# Fitting an antibody to a HicB-like antitoxin

The site on this target, a HicB-like antitoxin domain-containing protein from the Parcubacteria group, poses a mixed chemical problem. Its helices and strands carry nonpolar side chains interspersed with charged ones, so a binder has to cover greasy surface without stranding a charge or an unpaired polar group. All structures and binding outcomes described here were computed, not measured.

Target sequence: MISFPSIKLTVNFIKDRKQVVAYSPALDISTVGKSEKHAKKRFQELVHIFLKDISERNVVAEVLTELGWRKITAPNRKSTWMPPDVHSINLKIPMVA

Starting antibody Fv: VH: QVQLVQSGAEVKKPGSSVKVSCKASGGYLKYLRISWVRQAPGQGLEWMGWIFGFNGMTNYAQKFQGRVIITADESSNTAYMELNSLKSEDTAVYYCAKQRPQDSSDSGSTAGGPLDIWGQGTMVTVSS VL: DIVLTQTPLSLPVSLGDQASISCRSSQSLLHSNGNNYLHWYLQKPGQSPKLLIYKASNRESGVPDRFSGSGSGTDFTLKISRVEAEDLGVYFCSQTISFFTQTFGAGTKLELK

Co-folded model of the target and the binder:
Amino acid sequence: MISFPSIKLTVNFIKDRKQVVAYSPALDISTVGKSEKHAKKRFQELVHIFLKDISERNVVAEVLTELGWRKITAPNRKSTWMPPDVHSINLKIPMVA
Amino acid sequence: QVQLVQSGAEVKKPGSSVKVSCKASGGYLKYLRISWVRQAPGQGLEWMGWIFGFNGMTNYAQKFQGRVIITADESSNTAYMELNSLKSEDTAVYYCAKQRPQDSSDSGSTAGGPLDIWGQGTMVTVSS
Amino acid sequence: DIVLTQTPLSLPVSLGDQASISCRSSQSLLHSNGNNYLHWYLQKPGQSPKLLIYKASNRESGVPDRFSGSGSGTDFTLKISRVEAEDLGVYFCSQTISFFTQTFGAGTKLELK
């Protein structure tokens, strides 16, 4: 019975040799793809499965609190989870041999 | 509180493989990032790699690339580190450790956290 | 690869002494968010390492206040204001400026004279 608001979360794309890593600081989850587009698609699938899984296992509070999320109770007594304030910056990541 | 309990000591011959287990309790391994770190007798700590339990994504230190396989099993709540083609210099204590996730103080970074919870270690001896 | 150089490698002390351990990084560990991604661990004889200090200066819960960390960028120091017997062991620094990898210093053994 817990819902997540429609909010924008920062996703970082990091080139790693012949693959691209997608990472969410707010959720501390990551995946890889053979391109940024592929990594983005796989990451969207991962987020959906991850949020569904923590909801079905009733561990939303345990997991999100560790990640710095806050539970907010609206005036109508419905609860929702708000992500930490995370600011992204554009960085040029050095290539490592 | 999460706790990590590792499998017992092993004696192996050169050229063989070893698979060390790391069982989590008090939490779900699938939501953890687990690192493996080894320590040869009288030596320092050497990071081997990590796994994110949810999707099995790994990253290995270059020194171990091609010889190490780190896996996680949700049903047993256990992570595994397998090291192949063992040599005498692989004689070491092998640790698993939980990596602390980012929090709001880490904003704007792709930095990692420290290793905040460690297993008890598994001695692996490689001798003929 | 980021190299962490610890000095000294061995630090003999008497109980009650102040101790100071240095860790120098080959690259800056300071992020633009103001954090230094340098951590300190203590490994007592026969035990697993334990986290003492994270992000240069933050004491982990349960760590006595006689431990303090300082430094920024490439130069970091761990200080123990009054060494007790339970503080003996090997101290390691480590870095996590990127979540992809970690490296450790070679360690500093704190031991009785």

HC and LC denote the antibody's heavy and light chains, each numbered sequentially rather than by an antibody numbering scheme. A script chose the replacements, and each trial was built on and compared with the best design so far.

## Trial 1

HC K30R changed a CDR-H1 lysine that formed a salt bridge with target Asp53, close to the like charge of target Arg57. HC D103S changed a CDR-H3 aspartate that grazed target Leu67.

The modelled interface improved, and both replacements were kept. HC Arg30 preserved the bridge and also packed against Arg57, while HC Ser103 still only brushed Leu67. Arginine's flat guanidinium group can stack on another despite their shared charge, which may have contributed, although neither replacement was tested alone.

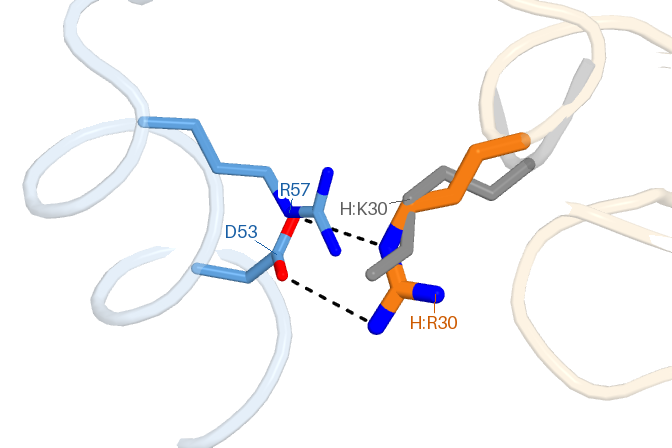
HC K30R beside target Asp53 and Arg57, with the old side chain gray, the new one orange and target residues blue. Only one of the repeated predictions is pictured each time, with dashes for its possible hydrogen bonds; the text follows the consensus of the predictions, so the two can differ.

## Trial 2

HC M57E, HC G108S and LC F99I came together. HC Met57, in CDR-H2, lay against target Val21, Ser30, Thr31 and Val32. HC Gly108 skimmed target Thr10, Asn12, Pro25 and Val86, and LC Phe99, in CDR-L3, rested on target Ile14, Tyr23 and Ser30.

This set was expected to hurt badly, and no reliable pose emerged. Putting a carboxylate on an uncharged strand surface was one plausible cost, and losing an aromatic ring was another.

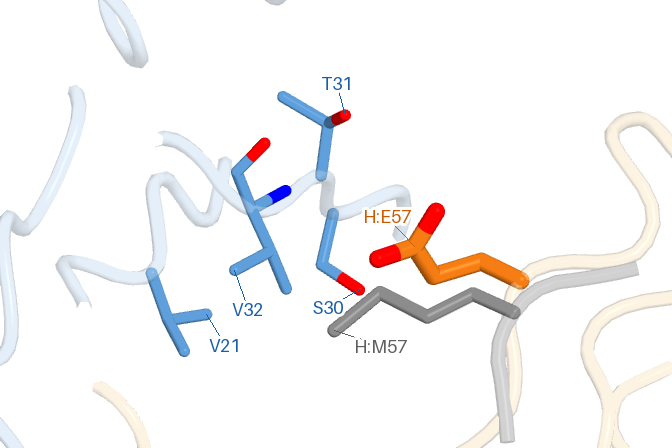
HC M57E with target Val21, Ser30, Thr31 and Val32.

## Trial 3

HC Q102Y and HC S107L enlarged two CDR-H3 residues. The glutamine had packed against target Pro25, and the serine had lightly touched target Val86 and His87.

The modelled interface deteriorated. The variant could not be placed with confidence, so crowding of the loop remained only a guess.

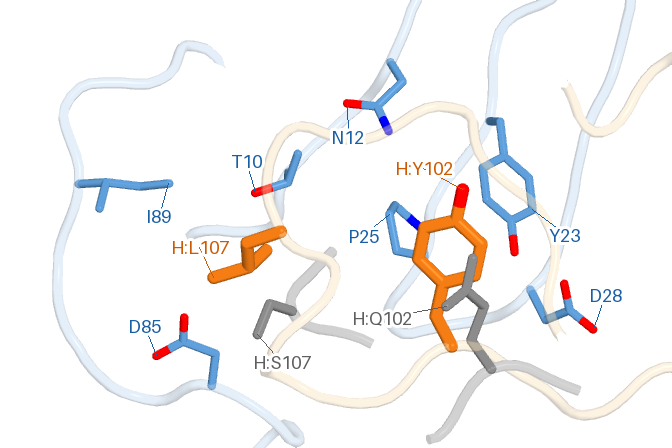
HC Q102Y and S107L amid target residues including Tyr23, Pro25, Asp85 and Ile89.

## Trial 4

HC N55K replaced a CDR-H2 asparagine hydrogen-bonded to the backbone of target Ser30. LC S32R replaced a serine with no lasting contact, and LC F99W enlarged the ring on target Ile14, Tyr23 and Ser30.

A sharp deterioration followed in the model, leaving the pose uncertain. Lysine may have been too long to reproduce the backbone bond, or tryptophan too broad for the strand surface.

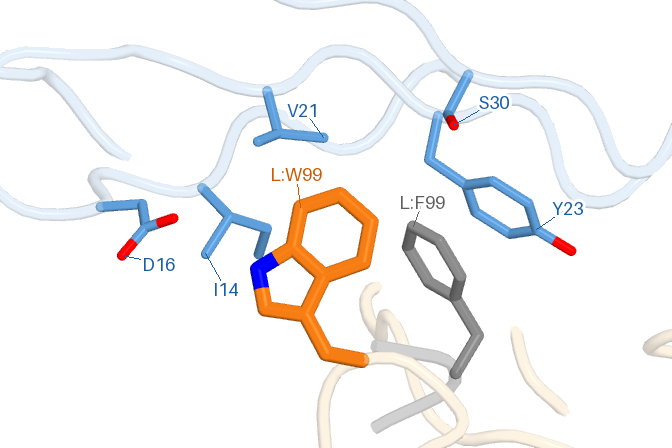
LC F99W with target Ile14, Asp16, Val21, Tyr23 and Ser30.

## Trial 5

HC F54D changed the CDR-H2 ring lying on target helix residues Leu46, Ile49, Phe50 and Asp53. HC K98W changed a CDR-H3 lysine paired with target Glu66.

The pair was expected to hurt severely, and it gave no dependable pose. Aspartate would bring a negative charge onto nonpolar surface near Asp53, and tryptophan cannot form a salt bridge, so either could have been responsible.

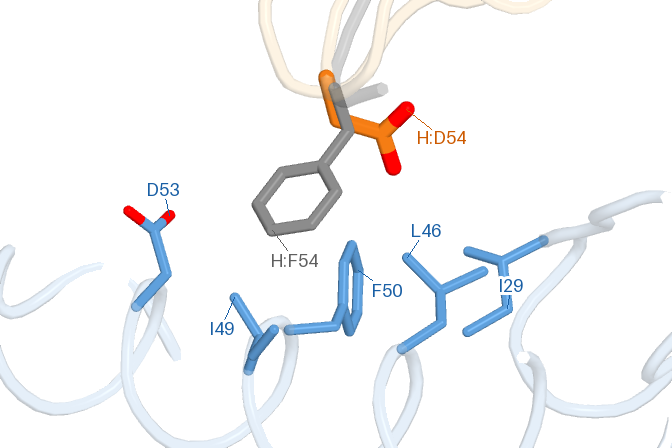
HC F54D, overlaid on the earlier pose, with target Ile29, Leu46, Ile49, Phe50 and Asp53.

## Trial 6

HC R30K restored lysine where arginine met target Asp53 and Arg57. HC F54M put a flexible nonpolar chain in place of the ring on target Leu46, Ile49, Phe50 and Asp53.

Here the modelled interface deteriorated, with no well-defined pose. Lysine had been compatible with the starting pose, which suggested that position 54 needed the ring's shape as well as its greasiness, though the reversion may also have cost something.

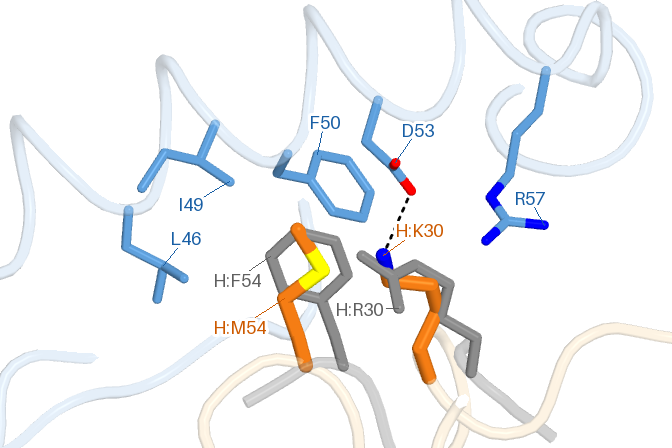
HC F54M and R30K with target Leu46, Ile49, Phe50, Asp53 and Arg57.

## Trial 7

HC Q102I altered the glutamine against target Pro25, and LC F99M altered the phenylalanine on target Ile14, Tyr23 and Ser30.

Together they were expected to hurt greatly. With no trustworthy pose the cause was unresolved, but methionine may have covered the strands less well than a rigid ring.

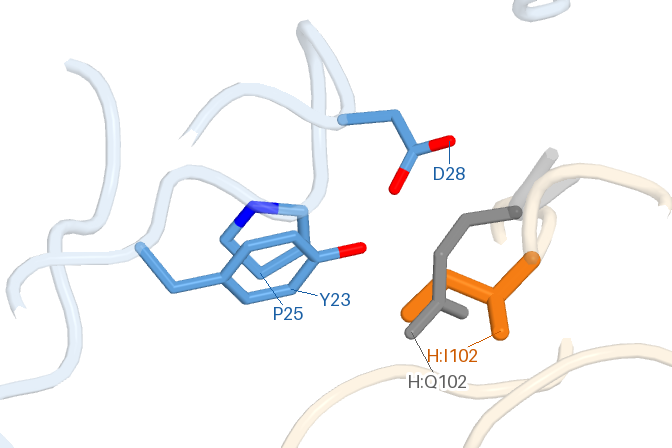
HC Q102I with target Tyr23, Pro25 and Asp28.

## Trial 8

HC T110P stood alone, changing a CDR-H3 threonine that packed against target Asn12 and Ile14.

The modelled interface improved greatly, and the proline was carried forward. It kept the contact with Ile14, while HC Phe52 gained packing on target Tyr23, Asp28 and Ser30. HC Arg33 lost its bond to the Asp28 backbone, and LC Phe99 left Ser30. Proline restricts backbone motion, so it may have held the long loop in a shape that suited the target.

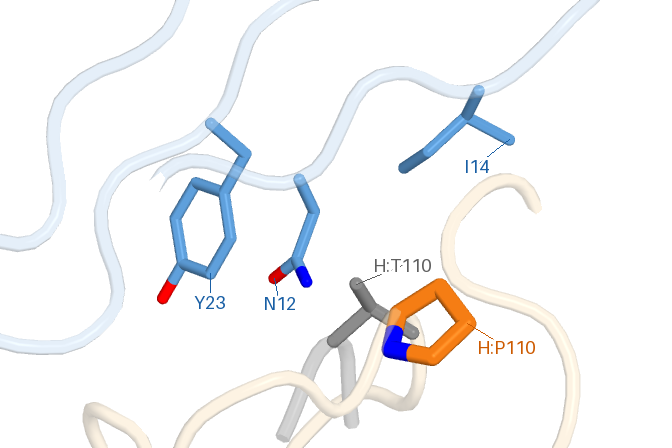
HC T110P with target Asn12, Ile14 and Tyr23.

## Trial 9

HC F54R, also alone, exchanged the ring on target Leu46, Ile49, Phe50 and Asp53 for a long, positive side chain.

This was expected to hurt heavily, and the model found no convincing pose. Although Asp53 offered a possible charge partner, the patch was mostly nonpolar and apparently depended on phenylalanine's close fit.

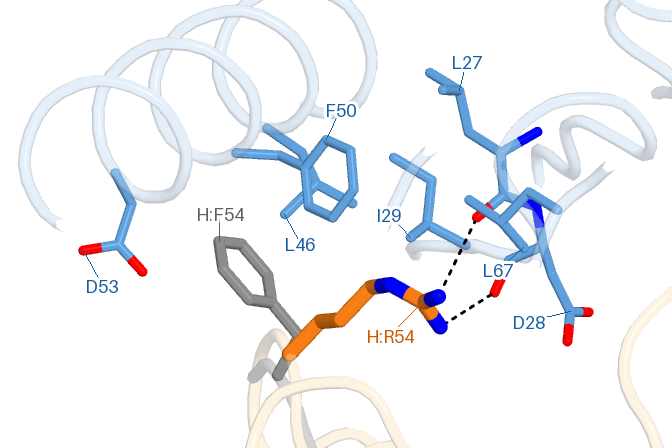
HC F54R among target residues including Ile29, Leu46, Phe50 and Asp53.

## Trial 10

HC P101H, G108Q and S109L all fell in CDR-H3. HC Pro101 packed on target Asp28 and Leu67, HC Gly108 hydrogen-bonded through its backbone to target Asn12, and HC Ser109 had no stable contact.

The modelled interface deteriorated markedly. The histidine bonded to Asp28 and still met Leu67, the glutamine kept the backbone bond, and the leucine found no partner. However, HC Phe52 lost target Tyr23 and Asp28, and HC Tyr28 lost target Val59. Removing a proline and a glycine may have reshaped the loop at a cost that the new hydrogen bond could not repay.

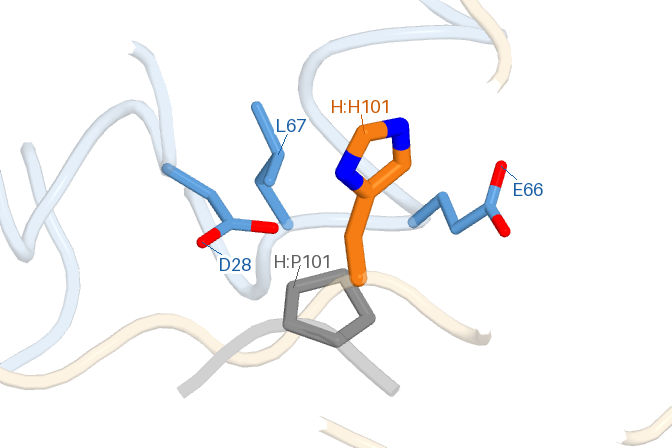
HC P101H with target Asp28, Glu66 and Leu67.

## Trial 11

HC Y31Q replaced a CDR-H1 tyrosine that packed on target Phe50, Ile54, Val59 and Val63 and hydrogen-bonded to target Asp53. HC P101N changed the proline on target Asp28 and Leu67, and LC F100Y added a hydroxyl to the ring on target Ile14, Asp16 and Val21.

The combination was expected to hurt considerably, and its pose was unreliable. Glutamine can form hydrogen bonds but offers little of tyrosine's nonpolar face, making it one likely contributor.

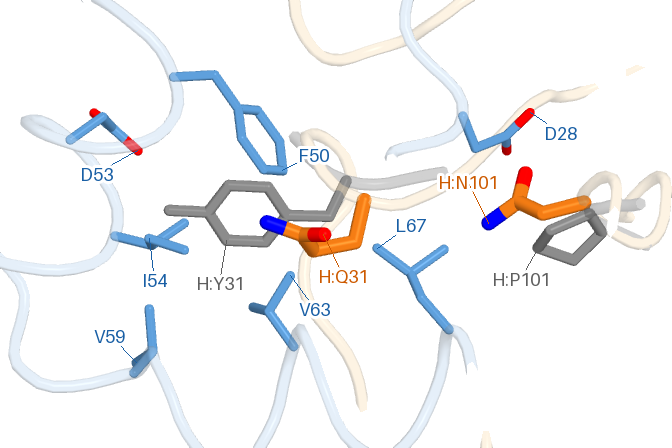
HC Y31Q and P101N, overlaid on the earlier pose, with target Asp28, Phe50, Asp53, Ile54, Val59, Val63 and Leu67.

## Trial 12

HC N59L changed a CDR-H2 asparagine without a persistent contact. HC S104T added a methyl group to a CDR-H3 serine that packed on target Pro84 and Asp85 and bonded to their backbone.

The pair was expected to help, and both were retained. HC Leu59 just reached target Asp16, while HC Thr104 shifted to target Pro25 and made a backbone-to-backbone bond with target Ala26. HC Ser105 gained a backbone bond to target Thr10, and HC Arg33 bonded to target Ser30 and the Asp28 backbone. These bonds may have outweighed the packing lost by HC Tyr28 and Phe52.

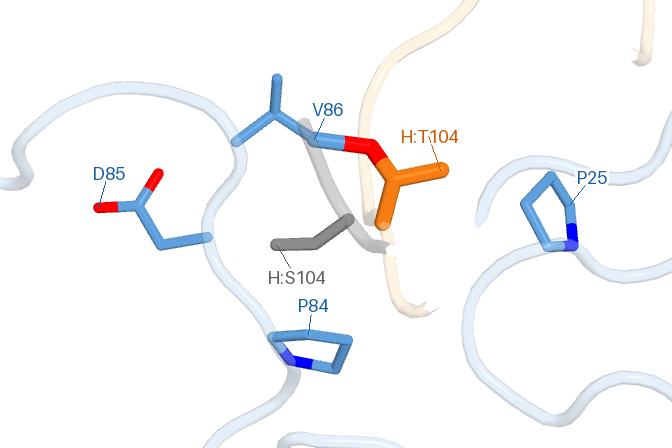
HC S104T with target Pro25, Pro84, Asp85 and Val86.

## Trial 13

HC Y31I and HC F54L made both rings on the target's helices aliphatic, one beside Phe50, Asp53, Ile54, Val59 and Val63, the other beside Leu46, Ile49, Phe50 and Asp53. HC K98H changed a lysine that had no steady partner in this design.

The modelled interface deteriorated steeply, and no credible pose remained. The smaller side chains probably covered less of the helices, and isoleucine could not hydrogen-bond to Asp53.

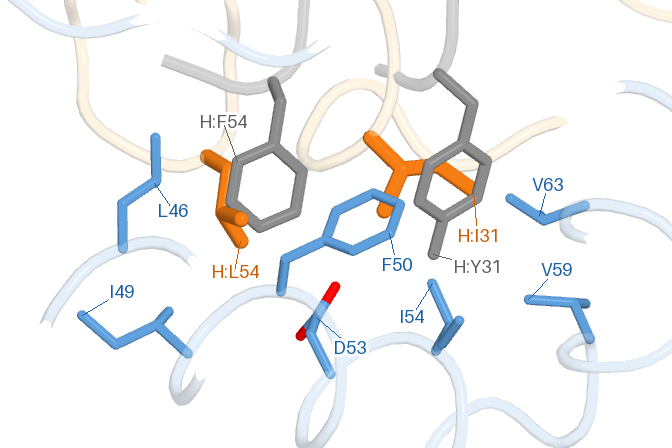
HC Y31I and F54L with target Leu46, Ile49, Phe50, Asp53, Ile54, Val59 and Val63.

## Trial 14

LC F99Y added a single hydroxyl to the ring then resting on target Ile14, Val21 and Tyr23.

It was expected to hurt. The tyrosine stayed on Tyr23 and bonded to target Ser30, but it left Ile14 and Val21, and HC Arg33 lost its own bond to Ser30. The hydroxyl seemed to trade one hydrogen bond for another while sacrificing nonpolar packing.

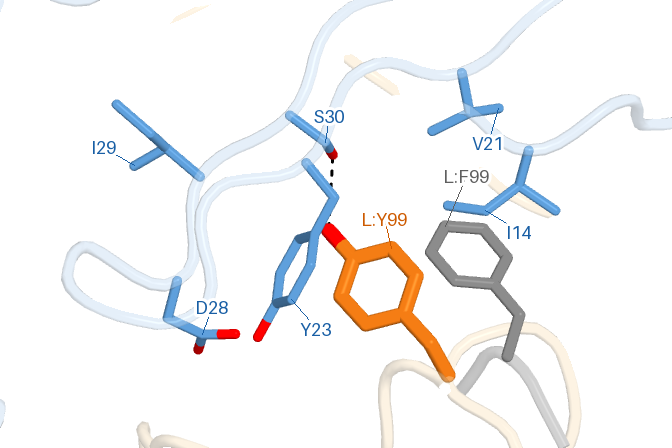
LC F99Y with target Ile14, Val21, Tyr23 and Ser30.

## Trial 15

HC F54Y modified the ring on target Leu46, Ile49, Phe50 and Asp53. HC N55W replaced the asparagine bonded to the target Ser30 backbone, and HC P110S replaced the proline now on target Asn12, Ile14 and Tyr23.

In the model, the interface deteriorated drastically and the pose became uncertain. A buried hydroxyl, a bulky indole or a looser loop could each have contributed.

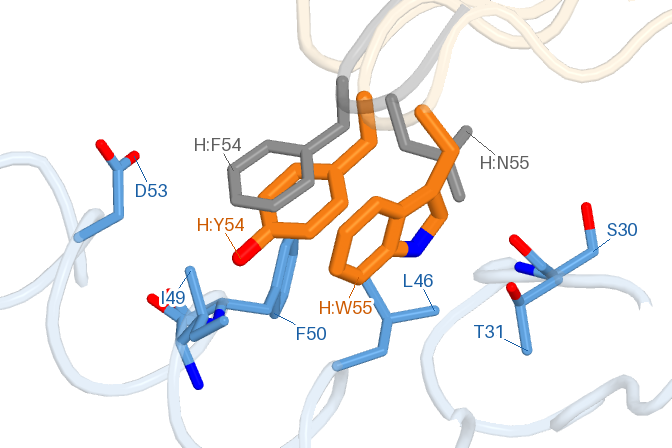
HC F54Y and N55W, overlaid on the earlier pose, with target Ser30, Thr31, Leu46, Ile49, Phe50 and Asp53.

## Trial 16

HC R30K and HC P110T restored starting residues where arginine met target Asp53 and Arg57 and proline met target Asn12, Ile14 and Tyr23. HC T104A trimmed the threonine that lay on target Pro25 and bonded to target Ala26.

These were expected to hurt substantially. The lysine kept its salt bridge but no longer packed on Arg57, the threonine missed Tyr23, and the alanine moved to target Pro84. HC Ser103 and Ser105 also lost hydrogen bonds, suggesting that CDR-H3 had slipped.

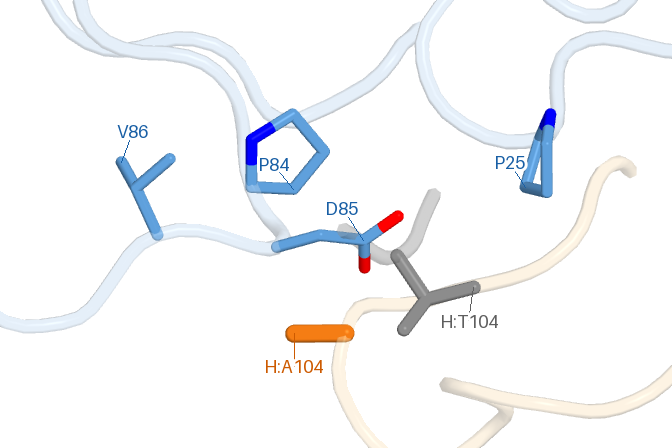
HC T104A with target Pro25, Pro84, Asp85 and Val86.

## Trial 17

HC P114V and D116S in CDR-H3, with LC T101P in CDR-L3, changed residues that had no consistent target contact.

The modelled interface improved, and all three were kept. None of the new residues engaged the target, although LC Phe100 gained packing on target Asp16 and lost it on Tyr23. The contacts did not explain the gain, which may have come from loop shape.

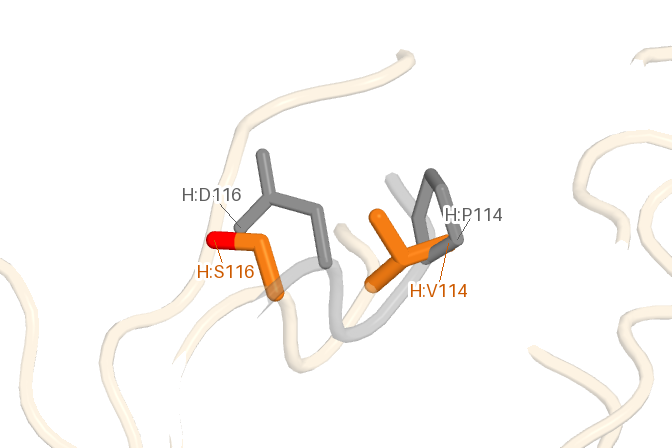
HC D116S and P114V, with no target residue near enough to be drawn.

## What this target wants from a binder

The best design came from trial 17 and carried HC K30R, N59L, D103S, S104T, T110P, P114V and D116S with LC T101P. Its interface was confidently predicted and much improved over the start.

Best design: VH: QVQLVQSGAEVKKPGSSVKVSCKASGGYLRYLRISWVRQAPGQGLEWMGWIFGFNGMTLYAQKFQGRVIITADESSNTAYMELNSLKSEDTAVYYCAKQRPQSTSDSGSPAGGVLSIWGQGTMVTVSS VL: DIVLTQTPLSLPVSLGDQASISCRSSQSLLHSNGNNYLHWYLQKPGQSPKLLIYKASNRESGVPDRFSGSGSGTDFTLKISRVEAEDLGVYFCSQTISFFPQTFGAGTKLELK

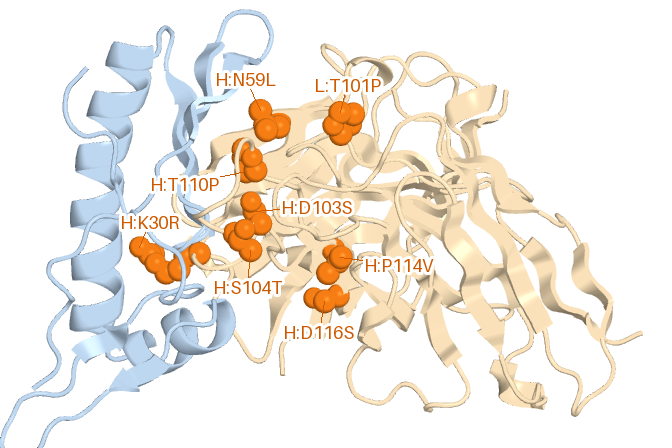
The whole final complex, with the target pale blue, the binder pale orange and side chains that differ from the start as orange spheres.

The predictions favored aromatic cover for the target's nonpolar patches: HC Phe54 and Tyr31 on the helical surface around Phe50, and LC Phe99 on Ile14 and Tyr23. Every variant altering these rings fared worse, though only HC F54R and LC F99Y were tested alone. HC Phe52 on target Ile29 and HC Met57 on Val21 and Ser30 to Val32 completed the nonpolar cover.

Around these patches, the favored design paired opposite charges: HC Arg30 with target Asp53, HC Arg33 with Asp28, HC Lys98 with Glu66, and HC Glu74 with Arg57. HC Asn55 bonded to the target Ser30 backbone. In CDR-H3, proline at HC 110 gave the clearest individual gain, and the best design also held HC Pro101 and Thr104, with backbone bonds from HC Ser105 and Gly108 to target Thr10 and Asn12.

The predictions argued against putting charge on the nonpolar patches, swapping the rings for aliphatic chains, adding bulk to CDR-H3 where it met the target, or buying a hydrogen bond at the expense of packing.